Side-chain preferences of a minibinder against a Bacillota 4Fe-4S ferredoxin

The site on this target, a 4Fe-4S ferredoxin iron-sulfur binding domain protein from Bacillota, posed a mixed chemical problem. A binder had to cover small helical residues, complement the backbone of a loop rich in glycine and cysteine, and accommodate a tail bearing both aromatic and basic side chains.

Target sequence: MQKQLGFLVDLGKCVGCRGCEVACSNKHQLDHLQYRRIMNINKENQVLGFLSLACNHCINPECIRVCKEKCFYKRRDGVVLYNSQRCNGCQRCIGACPFQAPKVNPRTKKISKCDFCFEQLDQGLEPTCVASCIVGALQVIDIMQPIPVYAQEALPNFSITQFTKPSIRVILPRAPQCFWRKG

Starting binder, a helical protein of 63 residues: DREREILRRALDKLEKALEKNKDFAYLYAAVARNLIKNFPDEVVDIHKERIRKLIEKGKKALQ

The predicted pose of the binder on its target:
Amino acid sequence: MQKQLGFLVDLGKCVGCRGCEVACSNKHQLDHLQYRRIMNINKENQVLGFLSLACNHCINPECIRVCKEKCFYKRRDGVVLYNSQRCNGCQRCIGACPFQAPKVNPRTKKISKCDFCFEQLDQGLEPTCVASCIVGALQVIDIMQPIPVYAQEALPNFSITQFTKPSIRVILPRAPQCFWRKG
Amino acid sequence: DREREILRRALDKLEKALEKNKDFAYLYAAVARNLIKNFPDEVVDIHKERIRKLIEKGKKALQ
């Protein structure tokens, strides 16, 4: 049975606390860049919710397609990884990814991105972003298995990303949460 | 009412996470500071002392 790990993000549960950002930055010792970020999801000047987003470990990853040095590869569980040994620094992967998930580390000038915390994953532990989520809004899923009936593929505020078949599903909030923005 | 309940439950879960998993102590200041940015001041004021304690614990864990 083929496996495709990804994330389930419940925008109705997320409170925008950015714990997932901090946990990710701390684990990966990130400086002046971030892999996981909280995005405000707006409708007509109101914040509807928060979307935690990083590399989506796509079924059809553009980073693999455009990298002439073959630095990116996909594991049997669907996780997309990066090996810097062959990287020539061309940065084509950054422009090709609709999520701009590959980042340039300004100190090393090398590409890096979310790796699903694969070492923790392989030890039976959750990625640090999931483990740090106090409200349970961010979870690991296998999108080849049944997902919650309310979860959807379409990402709010993203219309051109589906061609990569990103490994993420979202649950929208049932009602606007306008208290997130004053006025 | 809803904002008060959401913040209260988030703080309850944050405190339980502190007791359960000390590996995340470094997060508490950042999480607490970001939570108060997302809620009205009058809702945050209800939990002022809890939030202050969480921020202080997080600062200590980062040193």

None of these binders was made or assayed, and all structures and binding effects were computed. Each variant was compared with the reference, the best design up to that point, and its mutations were kept only if it became the new reference.

Combining V to H at position 31 with P to D at position 40 made predicted affinity fall sharply. In the starting binder, V31 of helix 2 rested against target C17, while the loop residue P40 only grazed target F179. The variant could not be placed reliably on the target. Histidine may have been too bulky beside C17, although the mutations were not examined separately.

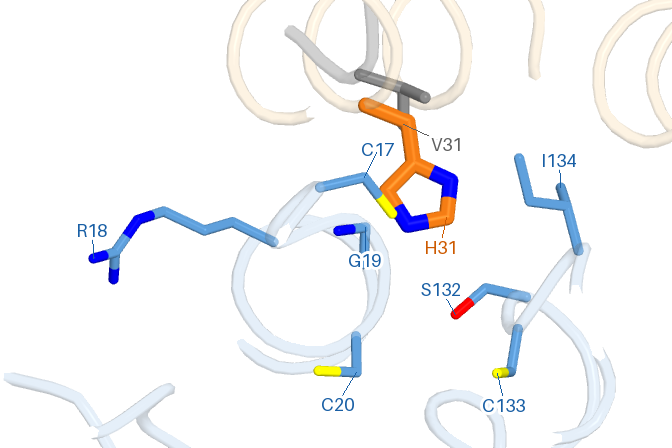
V to H at position 31, overlaid on the reference pose near target C17, G19 and I134, with the old side chain gray, the new one orange and target residues blue. These views use one predicted model apiece and draw its polar contacts as dashes; the text counts only contacts that most of the models share.

Y to K at position 26 together with L to A at position 27 was predicted to improve binding. Binder Y26 had touched target V22, A23 and N26, whereas lysine touched only V22. Alanine kept the contacts of binder L27 with target V22 and A23 and exchanged S132 for G19. Less bulk may have let helix 2 settle against these small target residues, but neither mutation could be credited alone. This variant became the reference.

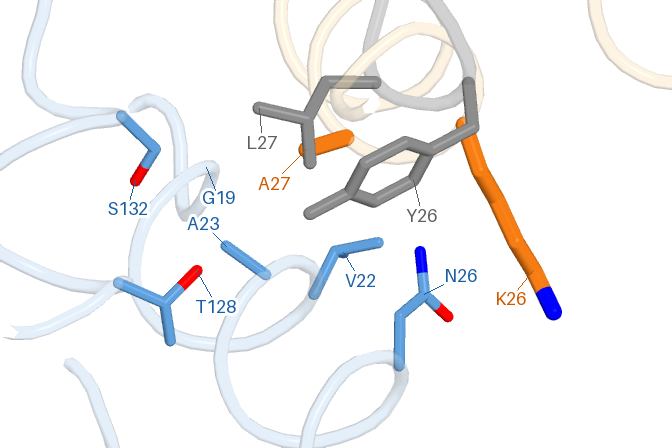
Y to K at position 26 and L to A at position 27, with target G19, V22, A23, N26 and S132.

The calculation strongly disfavored F to W at position 24 paired with N to R at position 38. Binder F24, in a loop, had covered target A23, A131 and S132. Binder N38, in helix 2, had hydrogen-bonded to the backbone of target V15 and G16, lain against F50 and W180, and shared a main-chain hydrogen bond with R181. No dependable complex emerged, and either larger side chain could have disturbed the fit.

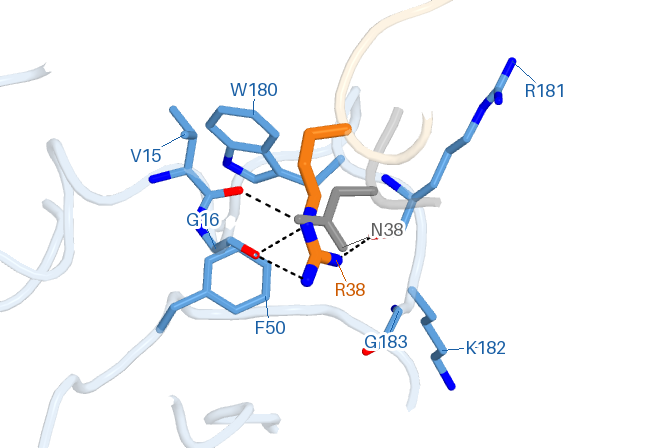
N to R at position 38, with target V15, G16, F50 and W180 to G183.

Made alone, N to R at position 38 also gave a much poorer predicted binder, with no well-defined binding mode. In this reference, arginine apparently could not replace the compact amide that reached the backbone of target V15 and G16.

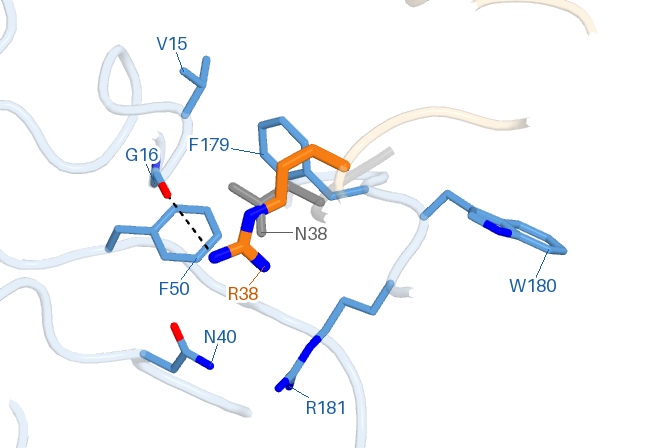
N to R at position 38, with target V15, G16, N40, F50 and W180.

With E to Q at position 3 and I to T at position 6, predicted affinity decreased greatly. Both original residues, in binder helix 1, had leaned on target F179, and the variant had no reliable placement. Losing nonpolar surface or negative charge may have loosened the hold on the target's aromatic, basic tail.

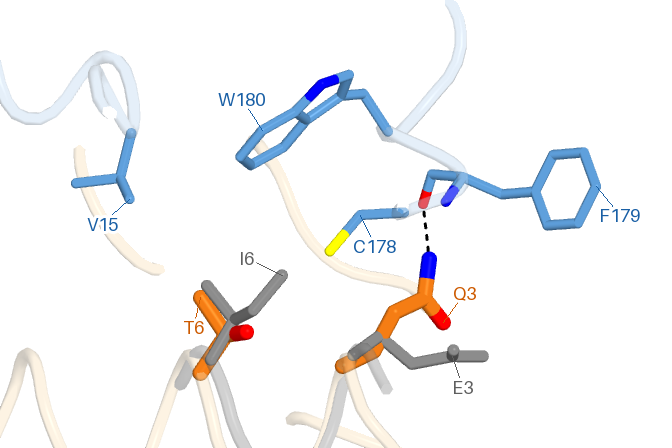
E to Q at position 3 and I to T at position 6, with target V15, C178, F179 and W180.

N to E at position 38 was predicted to impair binding severely, and the model settled on no trustworthy arrangement. Unlike asparagine, a charged glutamate side chain cannot donate hydrogen bonds, which may have made it a poor partner for the backbone of target V15 and G16.

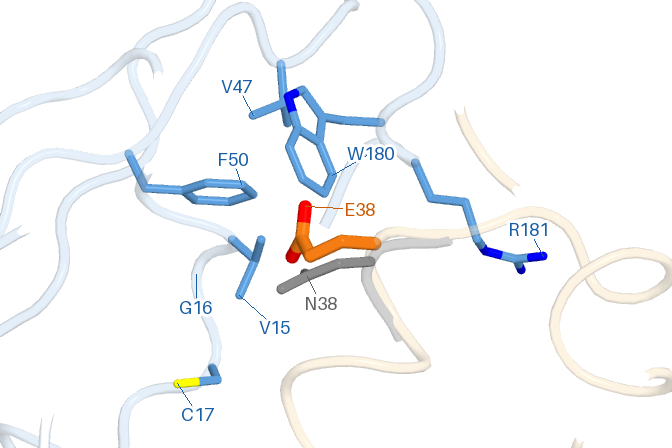
N to E at position 38, overlaid on the reference pose near target V15, G16, F50 and W180.

Predicted affinity rose with V to S at position 31. Serine preserved the contact with target C17, and binder F24 gained one with target T128. A small side chain seemed to suit this close approach to the target loop, consistent with the earlier histidine variant. S31 was carried forward.

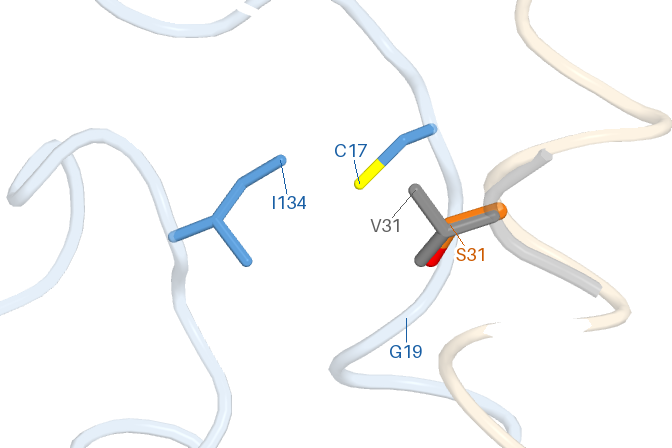
V to S at position 31, with target C17, G19 and I134.

F to D at position 39 was heavily disfavored by the calculation. The binder's loop residue F39 had lain against target W180, and with aspartate the complex became uncertain. A short, charged group was probably a poor substitute for a nonpolar ring beside the indole.

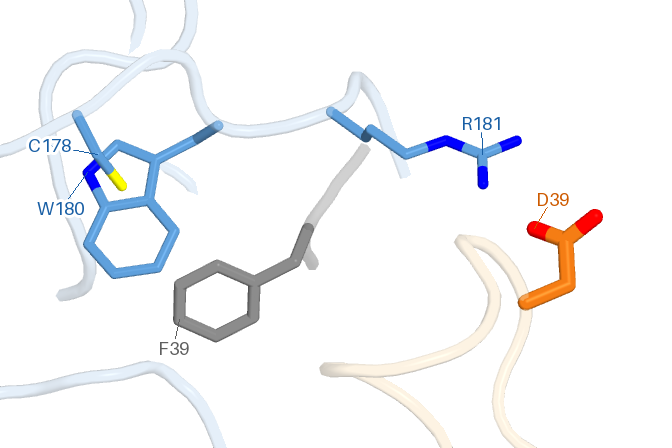
F to D at position 39, overlaid on the reference pose near target C178, W180 and R181.

A variant carrying A to E at position 10 along with F to D at position 39 was likewise a far poorer predicted binder. Binder A10, in helix 1, had only brushed target I134, and the new contacts could not be assigned reliably. Since the aspartate alone caused a large loss, the effect of the glutamate remained unclear.

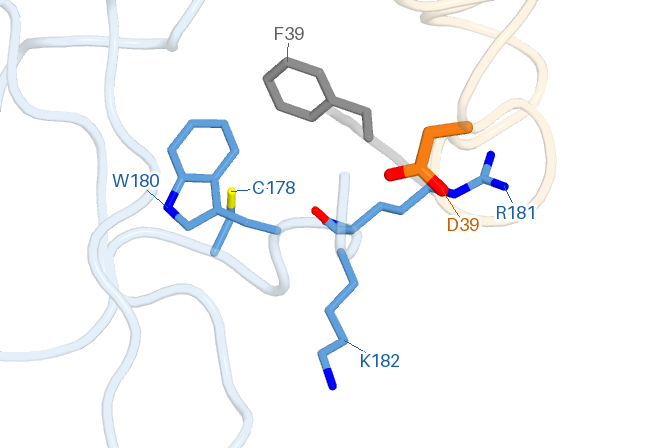
F to D at position 39, overlaid on the reference pose near target C178, W180, R181 and K182.

F to K at position 24 with N to Y at position 34 lowered predicted affinity steeply. Lysine kept no persistent contact where binder F24 had met target A23, T128, A131 and S132. In helix 2, tyrosine still touched target C17 and R18 but lacked the asparagine's hydrogen bond to the C17 backbone. Binder K26 also lost target V22, and binder A27 lost target G19 and A23, suggesting that the pair shifted the helix.

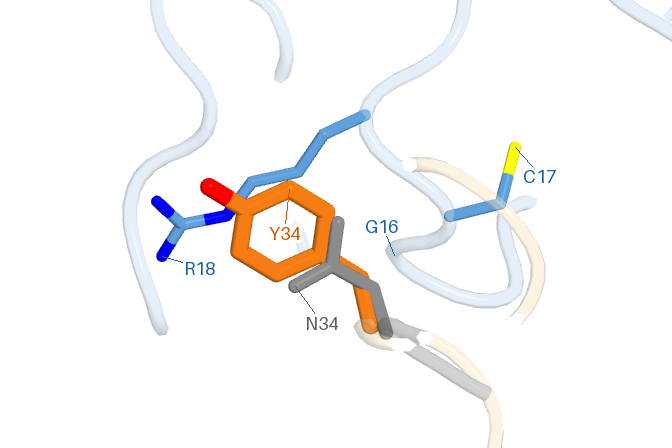
N to Y at position 34, with target G16, C17 and R18.

Binding was predicted to be greatly impaired by F to A at position 24 plus K to D at position 37, and no credible complex was obtained. Alanine may have been too short to cover target A131 and S132. Binder K37, in helix 2, had made only marginal contact with target R181, but a cost from its charge reversal could not be excluded.

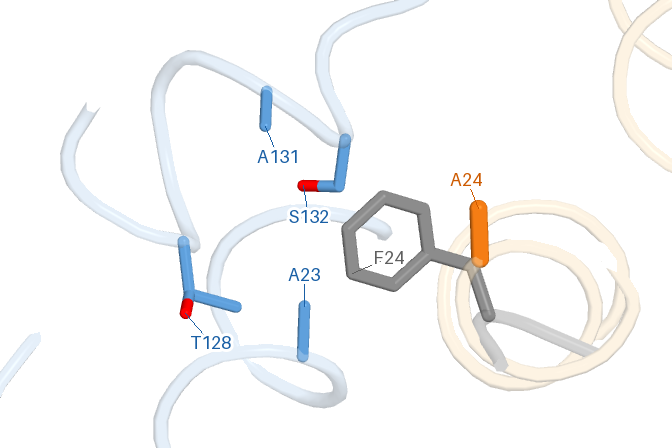
F to A at position 24, overlaid on the reference pose near target A23, T128, A131 and S132.

R to E at position 8 combined with N to R at position 38 increased predicted affinity, and both mutations were kept. Position 8, in binder helix 1, had no lasting target contact before or after. Binder R38 lost the asparagine's hydrogen bond to target V15 but retained the interactions with G16, F50, W180 and R181. It added hydrogen bonds to target N40 and to the backbone of R181 and K182, and both it and binder K37 touched target G183.

Arginine therefore appeared able to bridge the target's loop and tail in a suitable context. This variant differed from the disfavored single arginine mutant by both E8 and S31. Either a lower positive charge near the basic tail or an altered fit of helix 2 might have accounted for the reversal.

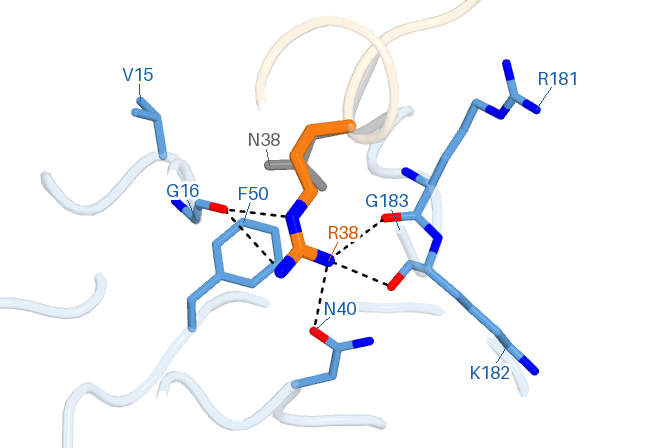
N to R at position 38, with target G16, N40, F50, R181, K182 and G183.

F to L at position 24 yielded a better predicted binder, which became the reference. Leucine stayed on target A131 and S132 but gave up A23 and T128. Contacts of binder K13 with target V135 and of binder K37 with target G183 also disappeared, as did a hydrogen bond from binder Y28 to the target S132 backbone. These changes did not explain the gain.

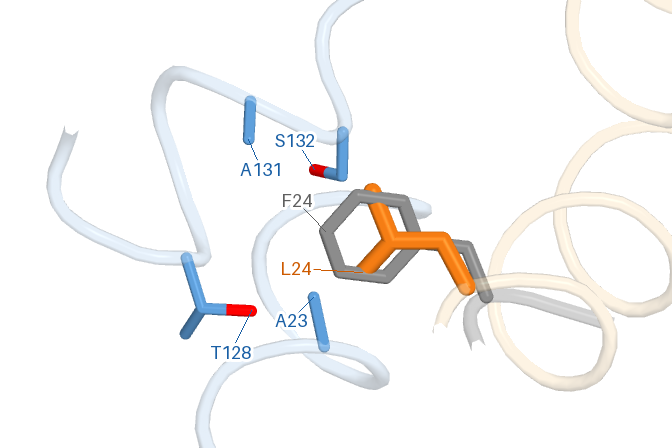
F to L at position 24, with target A23, T128, A131 and S132.

Predicted affinity fell markedly with F to Y at position 39. Tyrosine scarcely reached target W180, against which phenylalanine had rested. Binder R2 and E3 lost their hydrogen bonds to the backbone of target Q177 and F179, respectively, and binder I6 parted from Q177. The added hydroxyl may have displaced the target's tail.

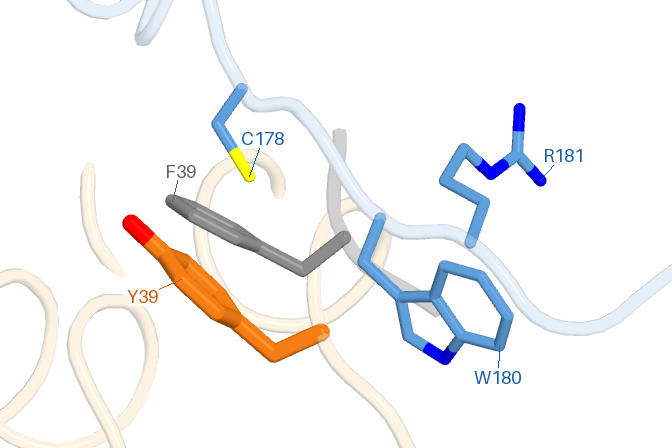
F to Y at position 39, with target C178, W180 and R181.

L to Y at position 24 alongside N to Y at position 34 was strongly disfavored by the calculation. Binder Y24 still met target A131 and S132, while binder Y34 again touched target C17 and R18 without the backbone hydrogen bond. Binder R2 lost its bond to target Q177, and binder E3 its interactions with target C178 and F179. The missing bond to C17 was a plausible cause in both Y34 variants, although each also altered position 24.

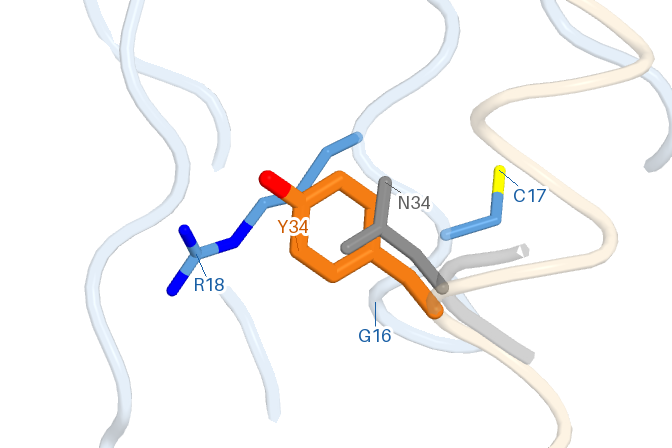
N to Y at position 34, beside target G16, C17 and R18.

The best design overall carried E8, L24, K26, A27, S31 and R38. It was a far better predicted binder than the starting design, and its interface was modelled with confidence.

Its sequence: DREREILERALDKLEKALEKNKDLAKAYAASARNLIKRFPDEVVDIHKERIRKLIEKGKKALQ

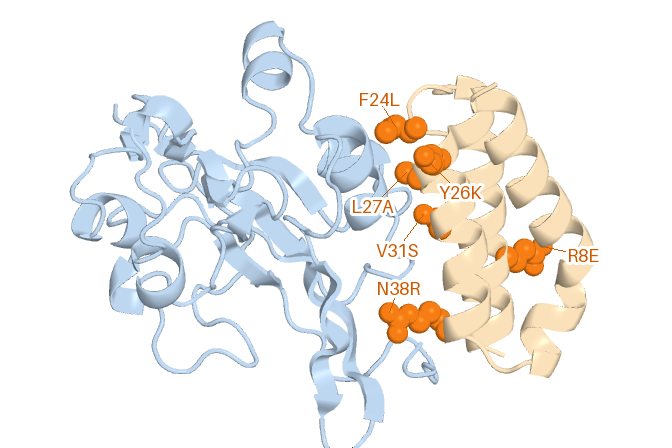
The whole final complex, with the target pale blue, the binder pale orange and side chains that differ from the start as orange spheres.

The predictions favored an interface centered on binder helix 2. Small side chains suited position 31, against target C17, and position 27, against target G19 and A23, although A27 was assessed only together with K26. Binder N34 supplied a hydrogen bond to the target C17 backbone, and binder L35 gave nonpolar cover to target V15 and C17. Position 38 appeared to need a hydrogen-bond donor, with arginine preferred only in the background containing E8 and S31. On the flanks, the calculations favored leucine at position 24 over target A131 and S132, phenylalanine at position 39 against target W180, and retention of binder E3 and I6 along the target's tail.

The clearest things to avoid, according to the predictions, were glutamate at position 38 and aspartate or tyrosine at position 39. Histidine at position 31, tyrosine at position 34, and lysine or alanine at position 24 were also suspect, though the evidence came only from paired mutations.